A nanobody against a YdhG-like domain

The surface this nanobody covers is a loop and the helical stretches beside it, on a YdhG-like domain-containing protein from Gammaproteobacteria. The structures and binding effects described here come from computation, not experiment.

Target sequence: MSQQELDAWFAAVPVAQQSTLSALRELVKSLQSDVVEEFKWSRPCYSTARGLFCYLQSTRSHATLGFYHGASLVDPEDLLEGTGKEMRHVKVRDAAACASPAIKALLQQAASQ

Starting nanobody: EVQLVESGGGLVQAGGSLRLSCAASGSIVDIYNEGWYRQAPGKQRVVVASINVGGGTRYSNSVKGRFTISRDNAKNTVYLQMNSLKPEDTAVYYCWLLTLSGDLYWGQGTQVTVSS

Predicted structure:
């Protein structure tokens, strides 16, 4: 059931974002062997034994990689946006971002929180 | 694998200067960039300067024109020259090193205190 909702979500995002979100999904799932993907709050959410650490979102204009505890991450490239207490996000414009050392560093830190 | 050790912090009066050093050791491969961030009590971490492998530099607006980042490849050391220091620059300063694979390292930090 959660898998069907996830598959439907990834198929329903704007065509321009499909390769980007698919690449982000693969990157997030590859971070650690204990990463769990779930469909919550109408989006893909990711957790480890330590809790939820990131989510994927689709806007009209771009893919978004969200961090539940983003305020505590070291952000070498100043990629994080948002004004909330803890939550931050990165706008992801294309699949090449998944090769970014800065994106990988944010994800690795978040998964280890 | 990679260890970073900051030095050069201390107490200085406003308008003064300090030079921070960040010595890297261990299995250092495929550097993407290096830099400095700082954290003042009760505040969020802020990146102040970075340098890439080609020598390109980036500065936050709050330090631009006052701070200079540089690198000595022979010594695996990154420097932060801090001039015209202000009380607002008071923080623990951490260096970081980011590899192409996305591994991020940072040290224990060095305290900089600027008195008025």
């Amino acid at each position: 059931m959660s898998q069907q909702e996830l598959d439907a979500w990834f198929a329903a995002v704007p065509v321009a974002q499909q390769s980007t979100l698919s690449a982000l999904r693969e990157l997030v799932k590859s971070l650690q062997s204990d990463v769990v993907e779930e469909f919550k709050w109408s989006r893909p959410c990711y957790s480890t034994a330590r809790g939820l650490f990131c989510y994927l979102q689709s806007t009209r204009s771009h893919a978004t990689l969200g961090f539940y505890h983003g305020a505590s991450l070291v952000d070498p490239e100043d990629l994080l946006e948002g004004t909330g207490k803890e939550m931050r996000h990165v706008k992801v414009r294309d699949a090449a971002a998944c090769a970014s050392p800065a994106i990988k560093a944010l994800l690795q830190q978040a998964a280890s929180q | 694998e990679v260890q970073l050790v900051e030095s050069g912090g201390g107490l200085v009066q406003a308008g003064g200067s300090l030079r921070l050093s960040c010595a890297a050791s261990g299995s250092i491969v495929d550097i993407y960039n290096e830099g400095w961030y700082r954290q003042a009590p009760g505040k969020q971490r802020v990146v102040v300067a970075s340098i890439n492998v080609g020598g390109g530099t980036r500065y936050s607006n709050s330090v631009k024109g006052r701070f200079t980042i540089s690198r000595d490849n022979a010594k695996n050391t990154v420097y932060l020259q801090m001039n015209s220091l202000k009380p607002e620059d008071t923080a623990v300063y951490y260096c970081w090193l980011l590899t192409l694979s996305g591994d991020l390292y940072w040290g224990q930090g060095t305290q900089v205190t600027v008195s008025s």

Numbering runs sequentially along each chain, and every substitution is in the binder.

On the target's loop, Val74 meets the binder's Tyr37, Arg45 and Leu104, while Pro76 meets Trp96, Leu98 and Leu104 of CDR3. In CDR1, Asn33 hydrogen-bonds to the target's Glu77, and Tyr32 rests on its helical Pro101. Each round is compared with the working design, the best so far, initially this starting nanobody.

Round 1. Is Asn33Gly+Leu98Pro+Leu100Phe good or bad for binding? Prediction: very bad. The variant has no reliable placement on the target. Glycine cannot make Asn33's side-chain hydrogen bond, and proline may distort CDR3 where Leu98 lies against the target's Pro76, Pro101 and Ala102.

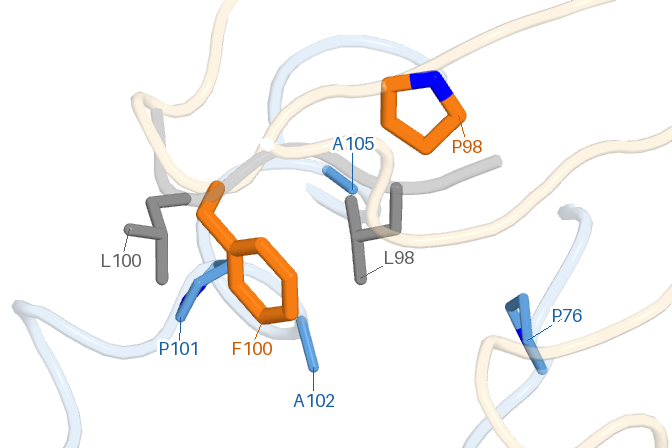
Leu98Pro and Leu100Phe near the target's Pro76, Pro101 and Ala102, with old side chains gray, new ones orange and target residues blue. Each close-up shows one of several predicted models, with close polar atoms joined by dashes; the discussion ignores those that don't recur across predictions.

Round 2. Does Tyr32Leu+Leu104Ile improve on the working design? Prediction: no, binding declines. Leu32 still meets the target's Pro101, but Ile104 trades Val74 and Pro76 for Ala105. Branching nearer the backbone may hinder its reach to the loop, and new contacts from the binder's Trp96 and Trp106 apparently fail to compensate.

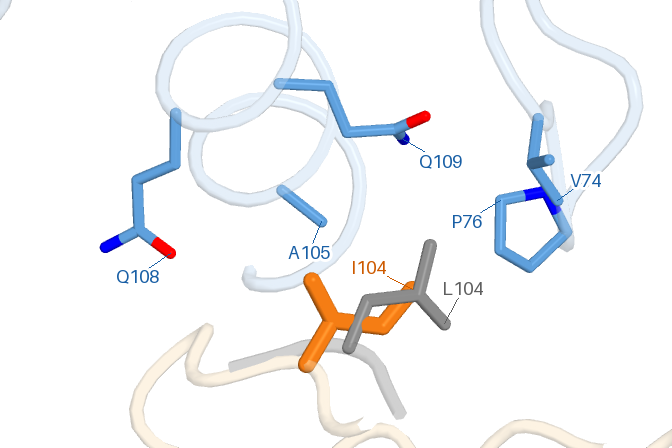
Leu104Ile beside the target's Val74, Pro76 and Ala105.

Round 3. Should Tyr32Gly+Asn33Ser be a priority to make? Prediction: no, binding falls sharply. No dependable pose emerges. Shrinking both CDR1 residues removes the ring covering the target's Pro101 and probably leaves Glu77 out of reach.

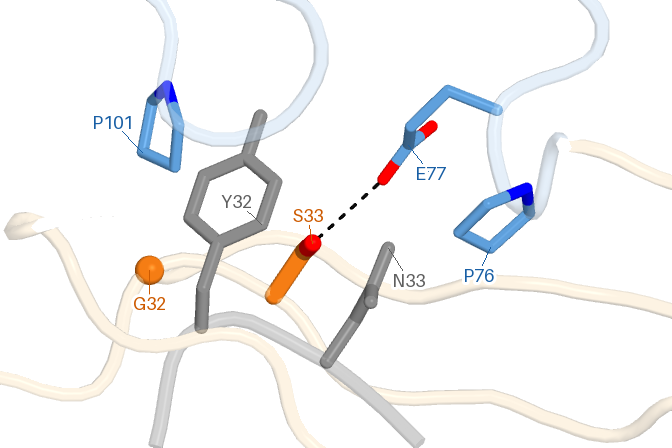
Tyr32Gly and Asn33Ser near the target's Glu77 and Pro101.

Round 4. Does binding go down with Tyr32Met+Trp96Gly+Gly102Phe? Prediction: yes, a long way. The pose is uncertain, but Trp96Gly strips a large ring from the target's Pro76. Phe102 may also crowd the helix, which Gly102 only grazes between the target's Pro101 and Gln108.

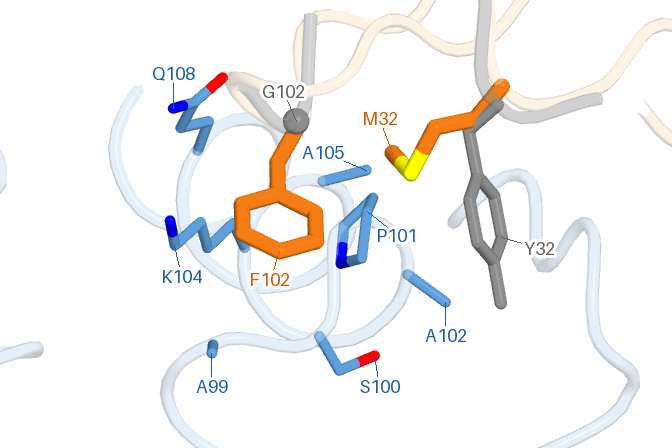
Gly102Phe and Tyr32Met, laid onto the earlier pose, near the target's Pro101, Lys104 and Ala105.

Round 5. True or false: Arg58His+Leu100Phe+Leu104Tyr binds less tightly than the working design. Prediction: true, much less tightly. The model settles on no pose. Arg58 in CDR2 and Leu100 in CDR3 are marginal contacts, so suspicion falls on Tyr104, perhaps too bulky for leucine's place against the target's Val74 and Pro76.

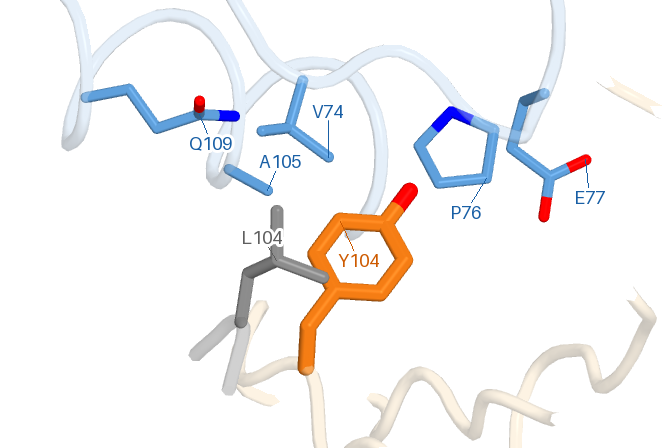
Leu104Tyr beside the target's Val74 and Pro76.

Round 6. Is Asn33Gln+Thr99Tyr+Gly102Ala good or bad? Prediction: very bad, with no trustworthy pose. Glutamine's extra length could upset the hydrogen bond to the target's Glu77, and even alanine may be too large beside the helix. Thr99 only brushes the target's Pro101, leaving tyrosine's role unclear.

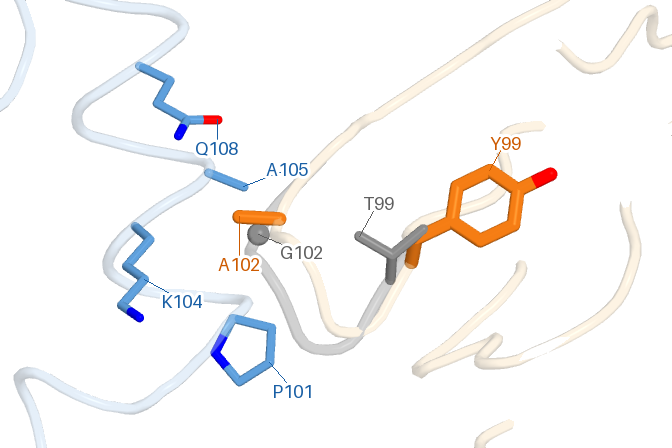
Gly102Ala and Thr99Tyr near the target's Pro101, Lys104 and Ala105.

Round 7. Is binding improved by Leu98Ile+Ser101Gln? Prediction: no, it weakens. Ile98 keeps the target's Pro76 but exchanges Pro101 and Ala102 for Ala105, while Gln101 stays peripheral. The binder's Tyr32 takes over the Glu77 hydrogen bond from Asn33, and Trp96 replaces Leu104 on Val74. The changed shape at position 98 may unsettle its neighbours.

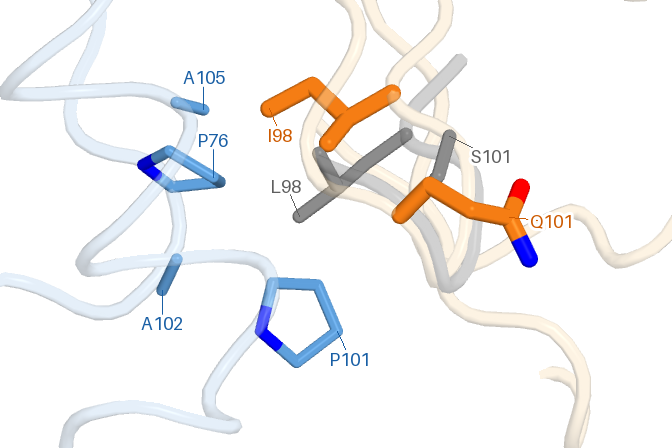
Leu98Ile and Ser101Gln, with the target's Pro76, Pro101, Ala102 and Ala105.

Round 8. Does Ser101Asn+Asp103Pro+Leu104Val deserve priority? Prediction: no, binding drops steeply. The variant cannot be placed with confidence. Ser101 and Asp103 only skim the helix, but proline could bend CDR3, and valine is probably too short to cover the target's Val74 and Pro76.

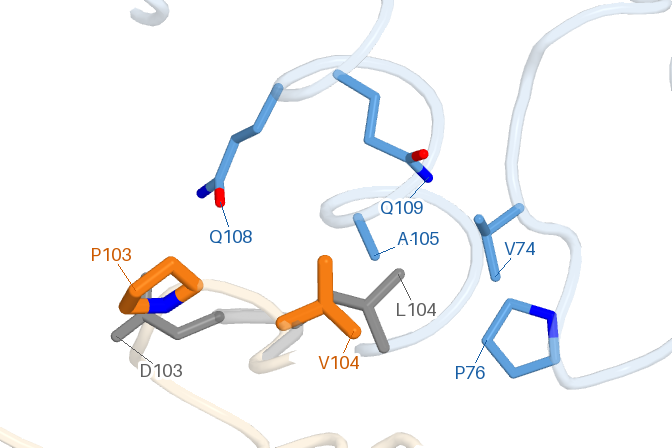
Leu104Val and Asp103Pro, laid onto the earlier pose, near the target's Val74, Pro76 and Gln108.

Round 9. Does Asn33Ile+Trp96Met+Thr99Leu lower binding? Prediction: yes, greatly, and the pose is unresolved. Isoleucine offers the target's Glu77 no polar partner, and methionine lacks tryptophan's broad face for Pro76. Either could matter more than the change at peripheral position 99.

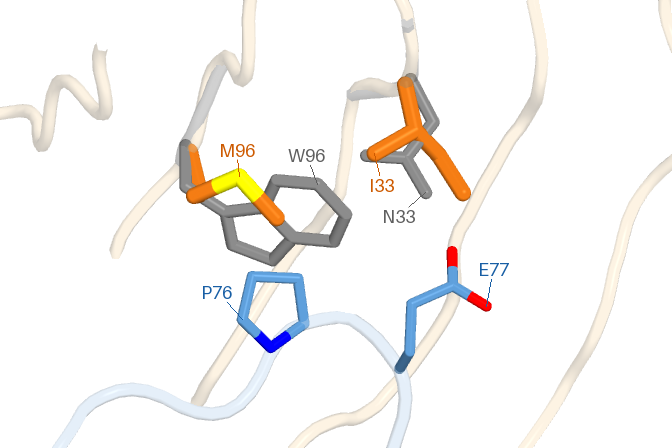
Asn33Ile and Trp96Met, laid onto the earlier pose, beside the target's Pro76 and Glu77.

Round 10. True or false: Arg58Asn+Gly102Phe+Leu104Met loosens binding. Prediction: true, by a wide margin. No convincing pose appears. A ring at position 102 may again crowd the target's helix, and flexible methionine may fit Val74 and Pro76 less snugly than leucine.

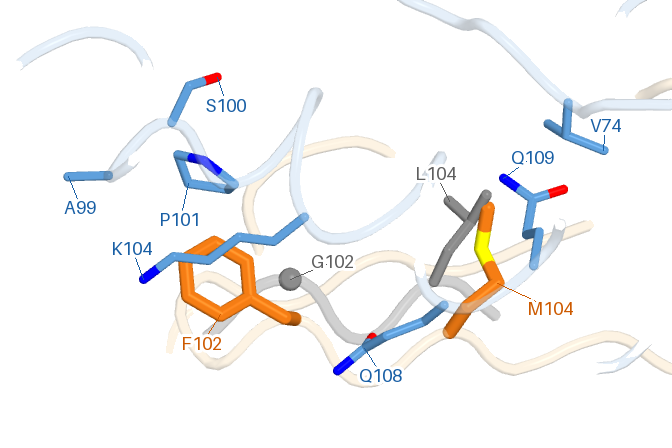
Gly102Phe and Leu104Met among the target's Val74, Pro101, Lys104 and Gln108.

Round 11. Is Leu100Val+Gly102Glu good or bad? Prediction: very bad. The placement is unreliable, although both original residues make only glancing contact. Glutamate might seem suited to the target's nearby Lys104, but CDR3 may need glycine's small size or backbone freedom here.

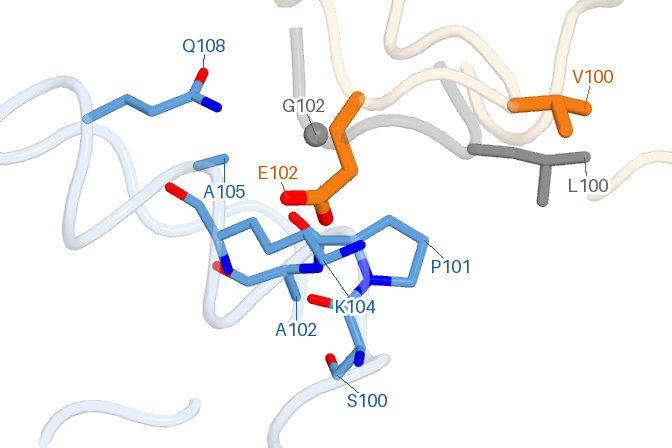
Gly102Glu and Leu100Val, laid onto the earlier pose, near the target's Pro101 and Lys104.

Round 12. Does Tyr32Phe+Asp103Tyr+Leu104Val bind better than the working design? Prediction: no, it binds worse. Phe32 lies against the target's Glu77 and Pro101, Tyr103 stays marginal, and the binder's Arg58 gains a hydrogen bond to Glu77's backbone. Val104, however, loses Val74 and Pro76, the likeliest cost.

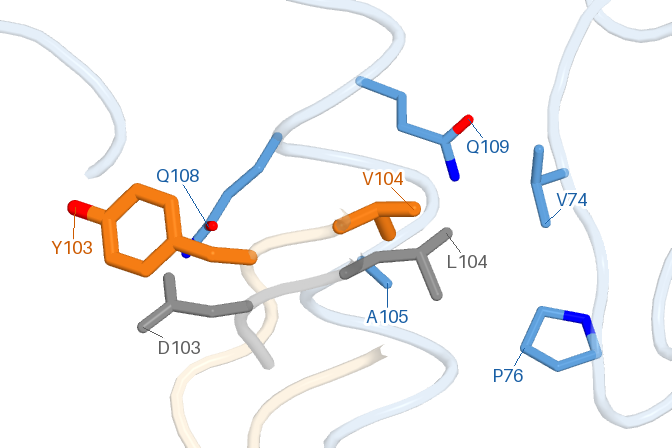
Leu104Val and Asp103Tyr near the target's Val74, Pro76 and Gln108.

Round 13. Should Asn33Lys+Arg58Asp+Asp103Ser be prioritized? Prediction: yes, binding rises. Positively charged Lys33 turns the hydrogen bond with the target's Glu77 into a salt bridge. Tyr32 now hydrogen-bonds to Glu77 too, and the backbone of the binder's Ser101 bonds to the target's Gln108. Asp58 makes no lasting contact and Ser103 remains marginal. The charge pair is a plausible explanation, though it is not tested alone. All three substitutions enter the working design.

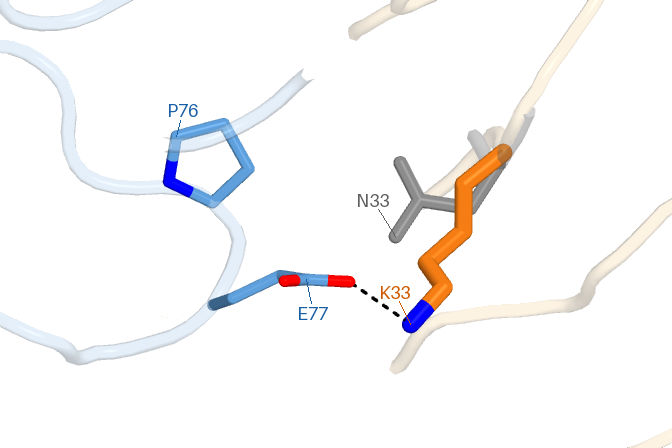
Asn33Lys beside the target's Pro76 and Glu77.

Round 14. Does binding go down with Leu100Ile+Ser101Arg+Gly102Asn? Prediction: yes, severely, leaving no credible pose. Ser101 bonds to the target's Gln108 through its backbone, so reshaping this turn could break that link. Arginine also brings positive charge near the target's Lys104.

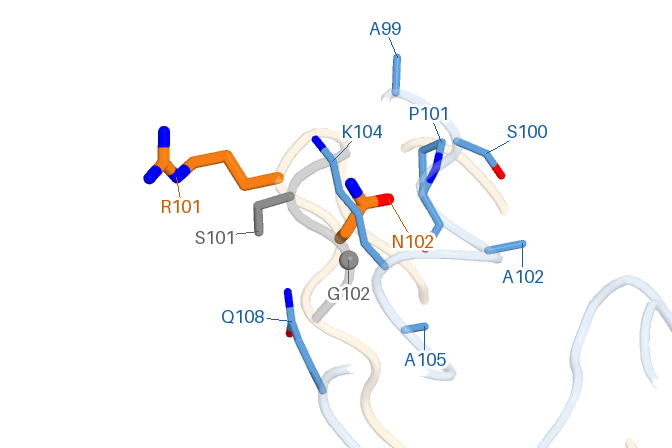
Gly102Asn and Ser101Arg, laid onto the earlier pose, near the target's Lys104 and Gln108.

Round 15. True or false: Tyr32Pro+Leu100Asn weakens binding. Prediction: true, drastically. The pose is again in doubt. Proline lacks the hydroxyl that bonds to the target's Glu77 and the aromatic ring that covers Pro101, while Asn100 makes a lightly contacting hydrophobic position polar.

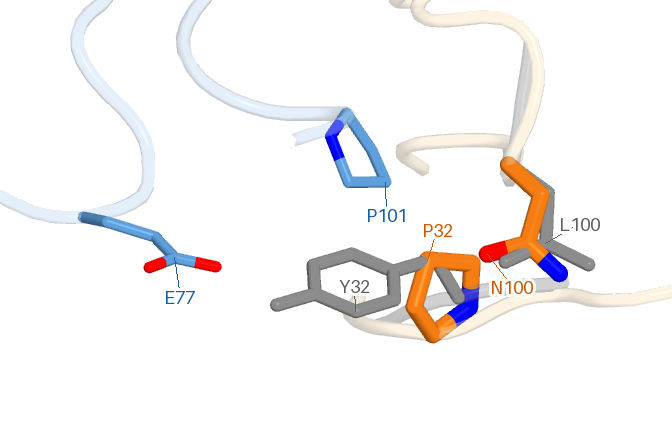
Tyr32Pro and Leu100Asn near the target's Glu77 and Pro101.

Round 16. Is Ile31Leu+Thr99Leu good or bad? Prediction: good. Position 31 in CDR1 has no steady target contact before or after, Leu99 brushes the target's Pro101 as threonine did, and Leu98 loses Ala102. The contacts do not explain the gain. Both substitutions are kept, which suggests that Thr99Leu was not the main problem in round 9.

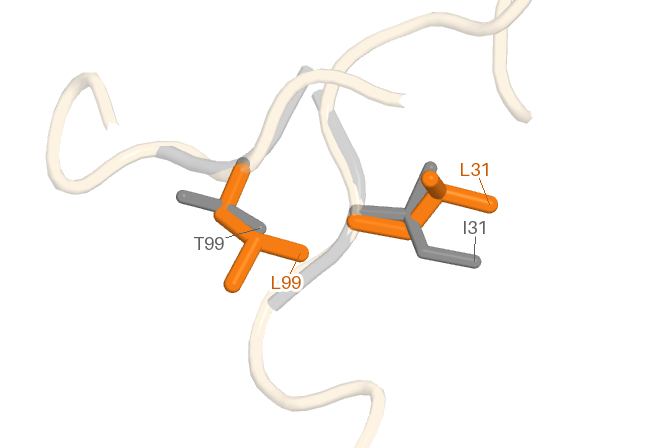
Thr99Leu and Ile31Leu, with no target residue close enough to draw.

The best design overall is Ile31Leu+Asn33Lys+Arg58Asp+Thr99Leu+Asp103Ser. It has a confidently modelled interface and is predicted to bind far better than the starting nanobody.

Final nanobody: EVQLVESGGGLVQAGGSLRLSCAASGSIVDLYKEGWYRQAPGKQRVVVASINVGGGTDYSNSVKGRFTISRDNAKNTVYLQMNSLKPEDTAVYYCWLLLLSGSLYWGQGTQVTVSS

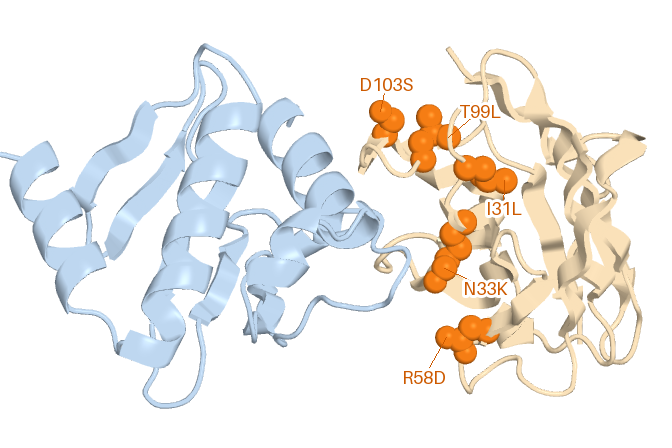
The final complex, with the target pale blue, the binder pale orange and the side chains that differ from the start as orange spheres.

The predictions favor hydrophobic cover for the target's Val74, Pro76 and Pro101. CDR3 supplies it through Trp96 and leucines at 98 and 104, supported by framework Tyr37, Arg45, Val47 and Trp106. For the target's Glu77, they favor a positive lysine at binder position 33 and tyrosine at 32, whose ring also covers Pro101. Hydrogen bonds from the binder's Arg45 to the target's Ser72 backbone, and from the binder's Ser101 backbone to the target's Gln108, complete the interface.

Substitutions always come in groups here, so individual blame remains an inference. Still, the predictions argue against replacing the binder's Gly102 or Leu100 despite their light contact, shrinking Trp96, putting proline in the contacting loops, or exchanging Leu98 or Leu104 even for similar hydrophobic residues.